# Substitutions in a minibinder against N-alpha-acetyltransferase 40

The surface this binder covers on N-alpha-acetyltransferase 40, from Mucorales, consists of a stretch of β-sheet, the face of a neighboring helix and the loops around them. It presents backbone groups available for hydrogen bonding and a mixture of aromatic, aliphatic and polar side chains.

Target sequence: MSRYDESYTGWNELGKRHEMLEPQTRYLIARSSTDPTDKKGFLSFQMTREETLDDYKMDNTAYCYEIQIEPHAQNQGLGGYLMNLLYQIGCHWKMDKVMLTVFKANQGAFRFYTDKLGFELDPISPSTCLPLYRAKKFDYDLLSKPCQHH

Starting sequence of the 93-residue minibinder: MKYDLEGVFGMDKKKAEELKRIVKERMKDKAKASVEEKVKNVRKIAEEFYGKEVEVLPLESPEEFPDILRLFVFPKDAKEPSGMLIRLPNLAN

Structure prediction before any mutation:
Amino acid sequence: MSRYDESYTGWNELGKRHEMLEPQTRYLIARSSTDPTDKKGFLSFQMTREETLDDYKMDNTAYCYEIQIEPHAQNQGLGGYLMNLLYQIGCHWKMDKVMLTVFKANQGAFRFYTDKLGFELDPISPSTCLPLYRAKKFDYDLLSKPCQHH
Amino acid sequence: MKYDLEGVFGMDKKKAEELKRIVKERMKDKAKASVEEKVKNVRKIAEEFYGKEVEVLPLESPEEFPDILRLFVFPKDAKEPSGMLIRLPNLAN
């Protein structure tokens, strides 16, 4: 589960935490180009099947669980680069979308994904699919970016 | 040119590292080749290595990393999402 704030230490929501942290989790790893032992950050993801508003349809999703960037590498576009690579990889593998969880309190991450990376609230996000008095009980939303297949 | 990005999933990691080494050696003097020529050469190398058809897809890079081409490589017959990233110098005009 991607849970992340603008400073951004990766750590995910309880509902996704137990799922598949080990055998099915995949990584994109960023390293210094001049020193390969100097890891600057990573993105973790899985290819998952996610429910939609249609009870008879599941979406194949490249789900980002975590992005973690070392403090001295933050605010240099690396997080966006990792997410854009995930989007390209997922779409080439015919996923329906890339998806992630964001805490409502982390408005910086929300704006980053929606304003800079073109993510949108997913139709099954609490804020999208529930009346306000129920949606308020959730501290997160789901963001997604649909793949375009030609 | 600050960062190298890497990843391997759904493939044998030791074989993927060996392929990366072979590609790096055989492509070392082709930094100025076009993206299309690089893709063609890497596909041939990968198909020889795996003994089957391989997809090789050039990925878009942000402006901050203009001298690097990243290729996403996977067997054409893969039934599950899989692939590896191969990094090449990109000095084409």

All structures and outcomes here are predicted rather than measured, and real binding may differ. Each variant is built on the incumbent, the best design so far, and compared with it. Substitutions carry forward only when their variant becomes the incumbent.

## Y3D/E60Y

Q: Binder Y3, in the first strand, lies against target K40 and L78 and hydrogen-bonds to Q76. Binder E60, in a loop, touches target Q88 and bonds to it through the backbone. What happens with aspartate at 3 and tyrosine at 60?

A: The variant scores below the starting design. The model cannot place the binder reliably, so there are no new contacts to interpret. Losing the Y3 ring is a plausible cost, but either substitution could be responsible.

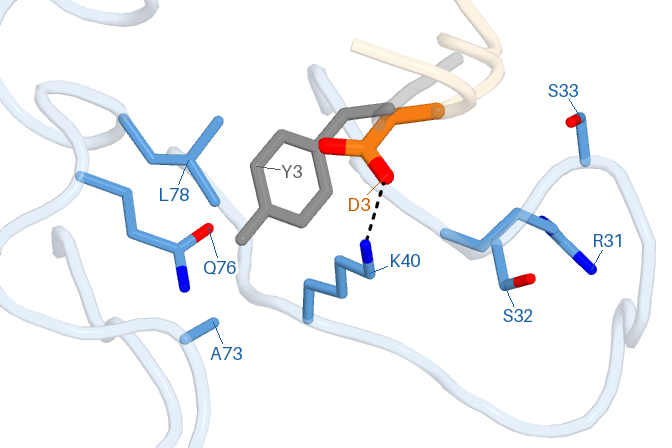
Y3D, with the old side chain gray and the new one orange, is shown among blue target residues including K40, Q76 and L78. Throughout, dashed lines are the polar contacts of just the one model drawn; the discussion ignores those that don't recur across predictions.

## F74H

Q: Binder F74, in the third strand, rests against target W93. How does a smaller, more polar histidine ring fare?

A: It is predicted to bind far better, and this variant becomes the incumbent. H74 keeps the W93 contact and adds a hydrogen bond to target H92, while binder E6 gains contact with target I29. Histidine probably suits this spot because it offers both a flat face for the tryptophan and a ring nitrogen for hydrogen bonding.

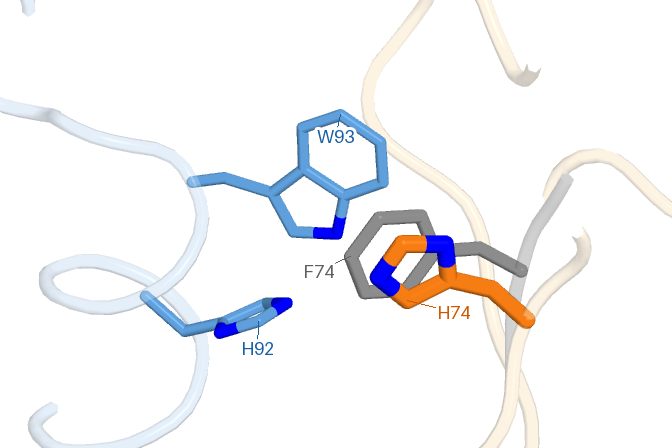
F74H is shown beside target H92 and W93.

## E60F/F72Y

Q: Binder E60 has a backbone hydrogen bond to target Q88, and binder F72, in the third strand, nestles among target I89, H92 and W93. What follows from phenylalanine at 60 and tyrosine at 72?

A: The pair is expected to hurt. F60 keeps the backbone bond, and Y72 hydrogen-bonds to W93 while still touching I89 and H92. Elsewhere, binder L59 and S61 gain contacts while E6 and F9 lose some. The added hydroxyl may unsettle a largely nonpolar cluster, though its effect cannot be separated from that of E60F.

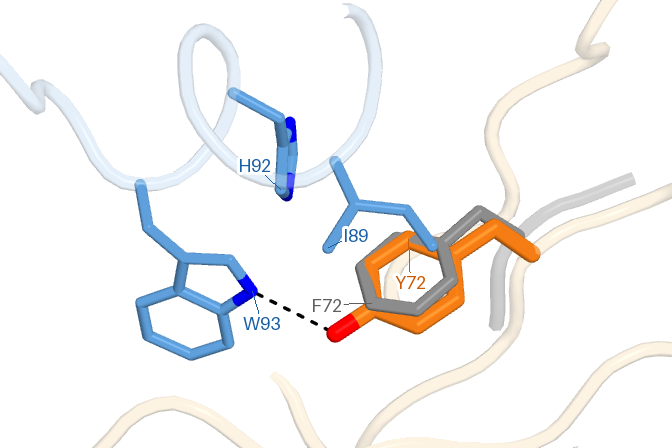
F72Y is shown with target I89, H92 and W93.

## K2Y/F9Q

Q: Two binder loop residues change here: K2, which makes backbone hydrogen bonds with target S33, and F9, which sits against target R26, F45 and I89. How do tyrosine at 2 and glutamine at 9 compare?

A: They score far below the incumbent. Y2 retains only the backbone-to-backbone bond with S33, and Q9 merely grazes R26. Binder L5 also loses contact with target L82, and binder E6 its packing against target R31. A polar amide is probably a poor replacement for a ring beside F45 and I89, although K2Y may contribute.

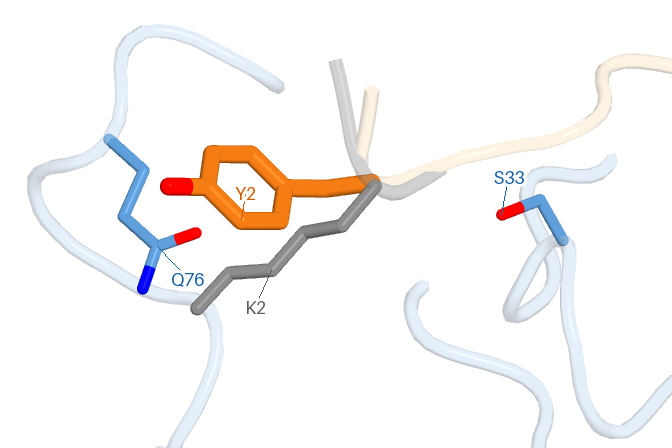
K2Y is shown near target S33 and Q76.

## F9M

Q: Suppose binder F9, in its site among target R26, F45 and I89, becomes methionine. What does a flexible hydrophobic chain do there?

A: It underperforms in silico. M9 still meets R26 and F45 but trades I89 for target M47. Hydrophobicity alone seems insufficient, and a broad, rigid ring probably fills the site more fully.

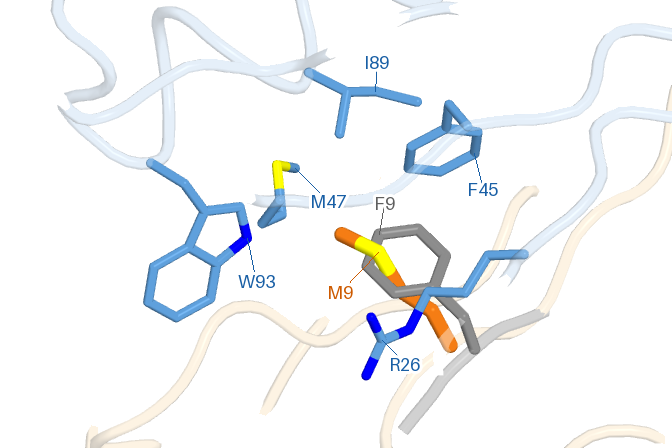
F9M is shown among target R26, F45, M47, I89 and W93.

## E6N/A78V

Q: Binder E6, in the first strand, pairs its backbone with target I29, touches I29 and R31, and forms a salt bridge with R31. Binder A78, in a loop, touches target W93. What comes of asparagine at 6 and valine at 78?

A: The calculation disfavors them. N6 keeps only the backbone pairing, while V78 still touches W93. The neutral amide's loss of the salt bridge is the likelier cause, but this variant does not isolate it.

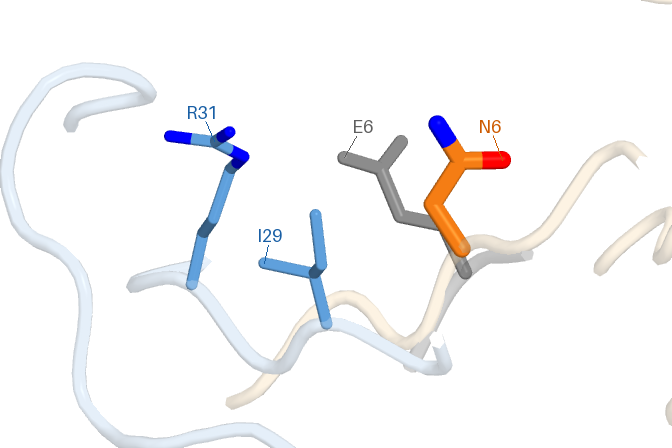
E6N is shown with target I29 and R31.

## E6P

Q: Binder E6 engages target I29 through its backbone and R31 through its charge. What if it becomes proline?

A: Predicted binding is far worse. P6 holds no lasting contact, and the binder shifts on the target. Binder D4 loses its backbone pairing with target R31, and binder L5 leaves target A30 and Y81. Proline lacks an amide hydrogen and restricts the backbone, so it probably disrupts the strand pairing as well as removing the charge.

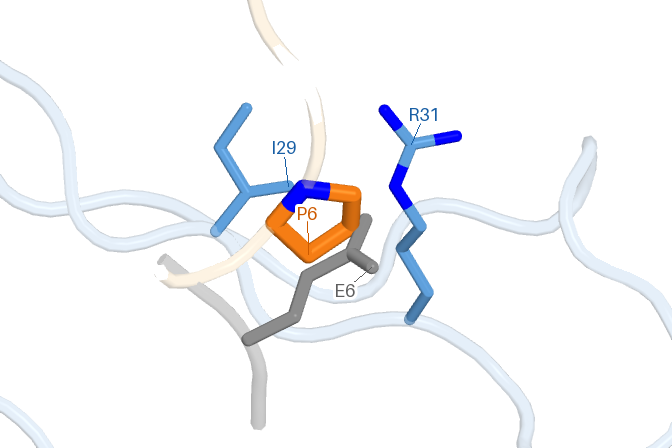
E6P is shown beside target I29 and R31.

## L5I/E6D

Q: In the same strand, binder L5 lies among target A30, Y81, L82 and L85, next to binder E6 and its salt bridge to target R31. What is the effect of isoleucine at 5 and the shorter aspartate at 6?

A: This variant outperforms the incumbent in silico and replaces it. I5 touches the same residues, and D6 keeps the backbone pairing and salt bridge, though it loses the packing against target I29 and R31. The contacts do not explain the gain. Isoleucine's preference for strands may help, but neither substitution can be credited alone.

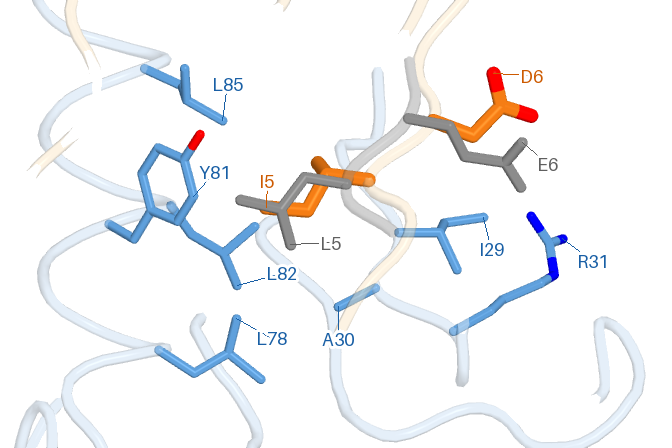
L5I/E6D is shown with target residues including I29, A30, R31, Y81, L82 and L85.

## F9A

Q: Binder F9 still contacts target R26, F45 and I89. What happens when alanine takes its place?

A: The variant is strongly disfavored by the calculation. A9 reaches only R26, and a new backbone hydrogen bond from binder P81 to target R26 does not compensate. With the methionine and glutamine variants, this suggests that the site needs nonpolar bulk.

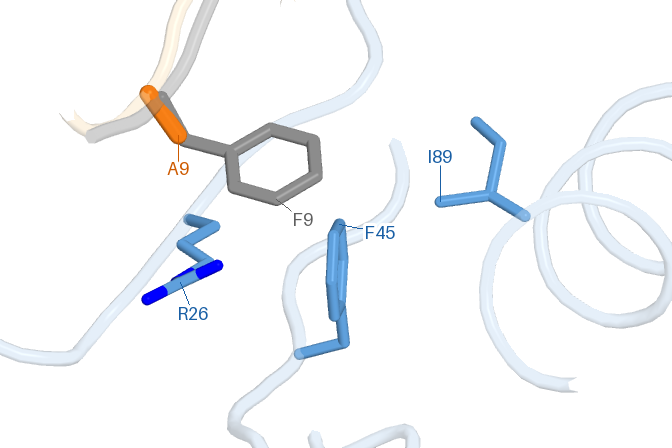
F9A is shown with target R26, F45 and I89.

## L59V

Q: Binder L59, in a loop, leans on L85 and Q88 of the target helix. How does valine, one carbon smaller, fare?

A: Valine is predicted to bind worse. It touches the same residues, but binder E55 loses contact with target H92. The shorter side chain may change how this region sits on the helix, though the contacts offer little explanation.

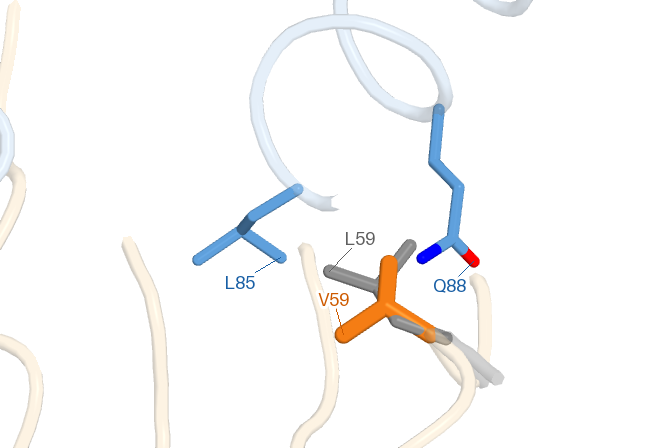
L59V is shown against target L85 and Q88.

## E55T/L85M

Q: Binder E55, in the second strand, touches target H92. The binder's own L85, in the fourth strand, only brushes target L28 and I89. What do threonine at 55 and methionine at 85 do?

A: They score about level with the incumbent, which stays. T55 just reaches H92, and M85 lightly touches target L28, L85 and I89. Both positions appear peripheral, although opposing effects could cancel.

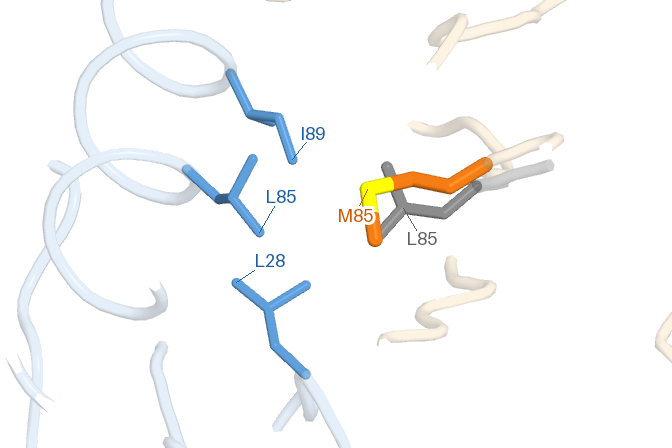
Binder L85M is shown near target L28, L85 and I89.

## R70A

Q: Binder R70, in the third strand, hydrogen-bonds to target Y81 and lies along target Y81 and L85. What follows when it is trimmed to alanine?

A: The substitution is expected to help, and it joins the incumbent. A70 scarcely reaches either residue, and binder I5 loses contact with target L82 and L85. However, binder F9, F65 and I68 gain contacts with target M47, L78 and Y81, respectively. Removing a long, charged side chain may let these nonpolar groups settle against the target, outweighing the lost hydrogen bond.

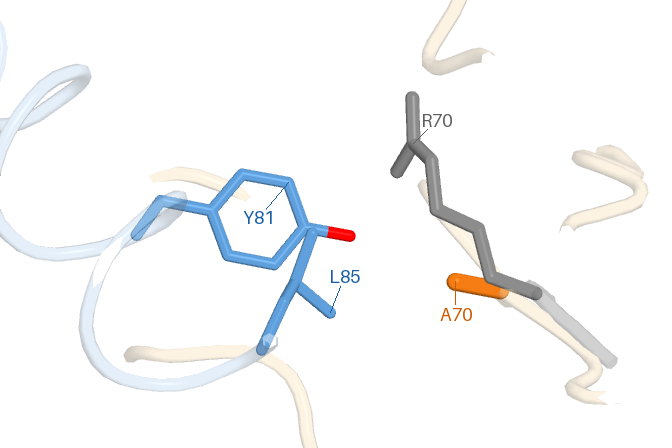
R70A is shown beside target Y81 and L85.

## E55Q

Q: Binder E55 rests against target H92. What happens with glutamine, which is similar in shape but uncharged?

A: Predicted binding is essentially unchanged, and the incumbent keeps E55. Q55 still touches H92, and binder E60 gains a backbone hydrogen bond to target N84. The charge at 55 seems to matter little.

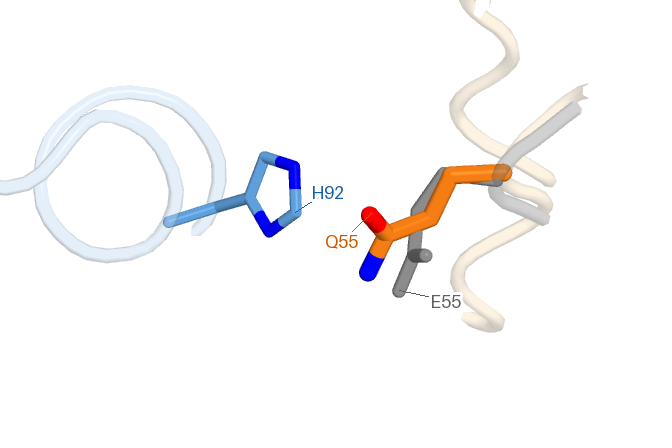
E55Q is shown with target H92.

## L57G

Q: Binder L57, in the second strand, also lies against target H92. How does glycine compare?

A: It scores below the incumbent. G57 makes no persistent contact, and binder I68 loses target Y81, although binder I5 regains target L82. Glycine removes the side chain beside H92 and probably also loosens the strand.

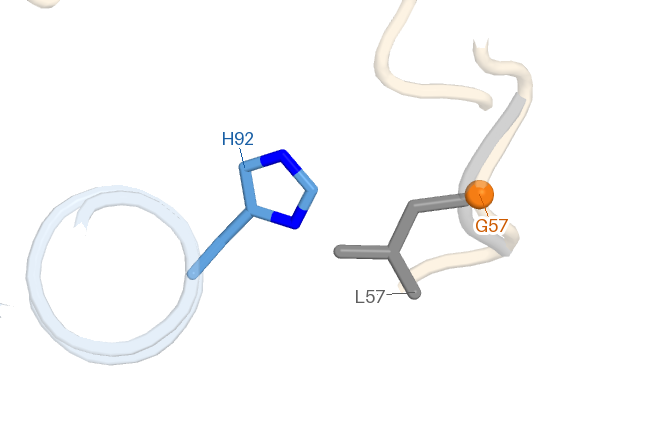
L57G is shown beside target H92.

## M1Q

Q: Binder M1, at the start of the chain, makes a backbone hydrogen bond to target S33. What does glutamine do here?

A: The calculation has no clear preference, so M1 stays. Q1 makes the same bond, as one might expect of an interaction that does not use the binder's side chain.

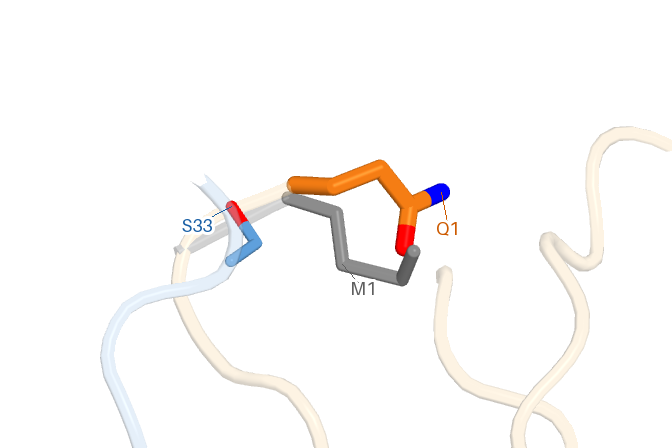
M1Q is shown next to target S33.

## L5I/E6D/R70A/F74H

The best design of the series carries L5I/E6D/R70A/F74H. It is predicted to bind far better than the start, and its interface is modelled with confidence.

Final sequence: MKYDIDGVFGMDKKKAEELKRIVKERMKDKAKASVEEKVKNVRKIAEEFYGKEVEVLPLESPEEFPDILALFVHPKDAKEPSGMLIRLPNLAN

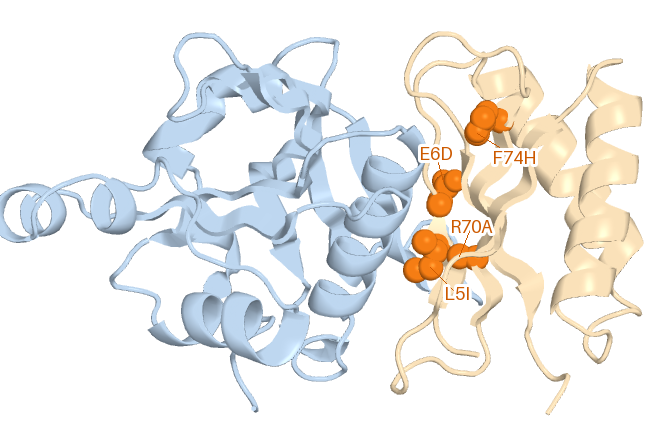
The whole final complex is shown with the target pale blue, the binder pale orange and the side chains that differ from the start as orange spheres.

## What this target wants from a binder

Along the target's sheet, the predictions favor a binder strand whose backbone pairs with target R31 and I29 at binder positions 4 and 6. That strand does best with a branched hydrophobic residue at 5 and an acid at 6 facing R31, with isoleucine and aspartate favored as a pair. Binder position 9 calls for a large nonpolar side chain against target F45 and I89, and phenylalanine is the best of those tried.

Along the target's helix, they favor histidine at binder 74, which engages both target H92 and W93. They also favor leucines at binder 57 and 59, and alanine over arginine at 70, with nonpolar neighbors covering target Y81. Binder Y3 and F72 seem worth keeping, though the evidence comes only from paired substitutions. Binder positions 1 and 55 tolerate the changes tried.

The predictions argue against proline in the pairing strand, a small residue at binder 9, and shorter side chains at 57 or 59. With less certainty, they also argue against a polar residue at 9 and loss of the negative charge at 6.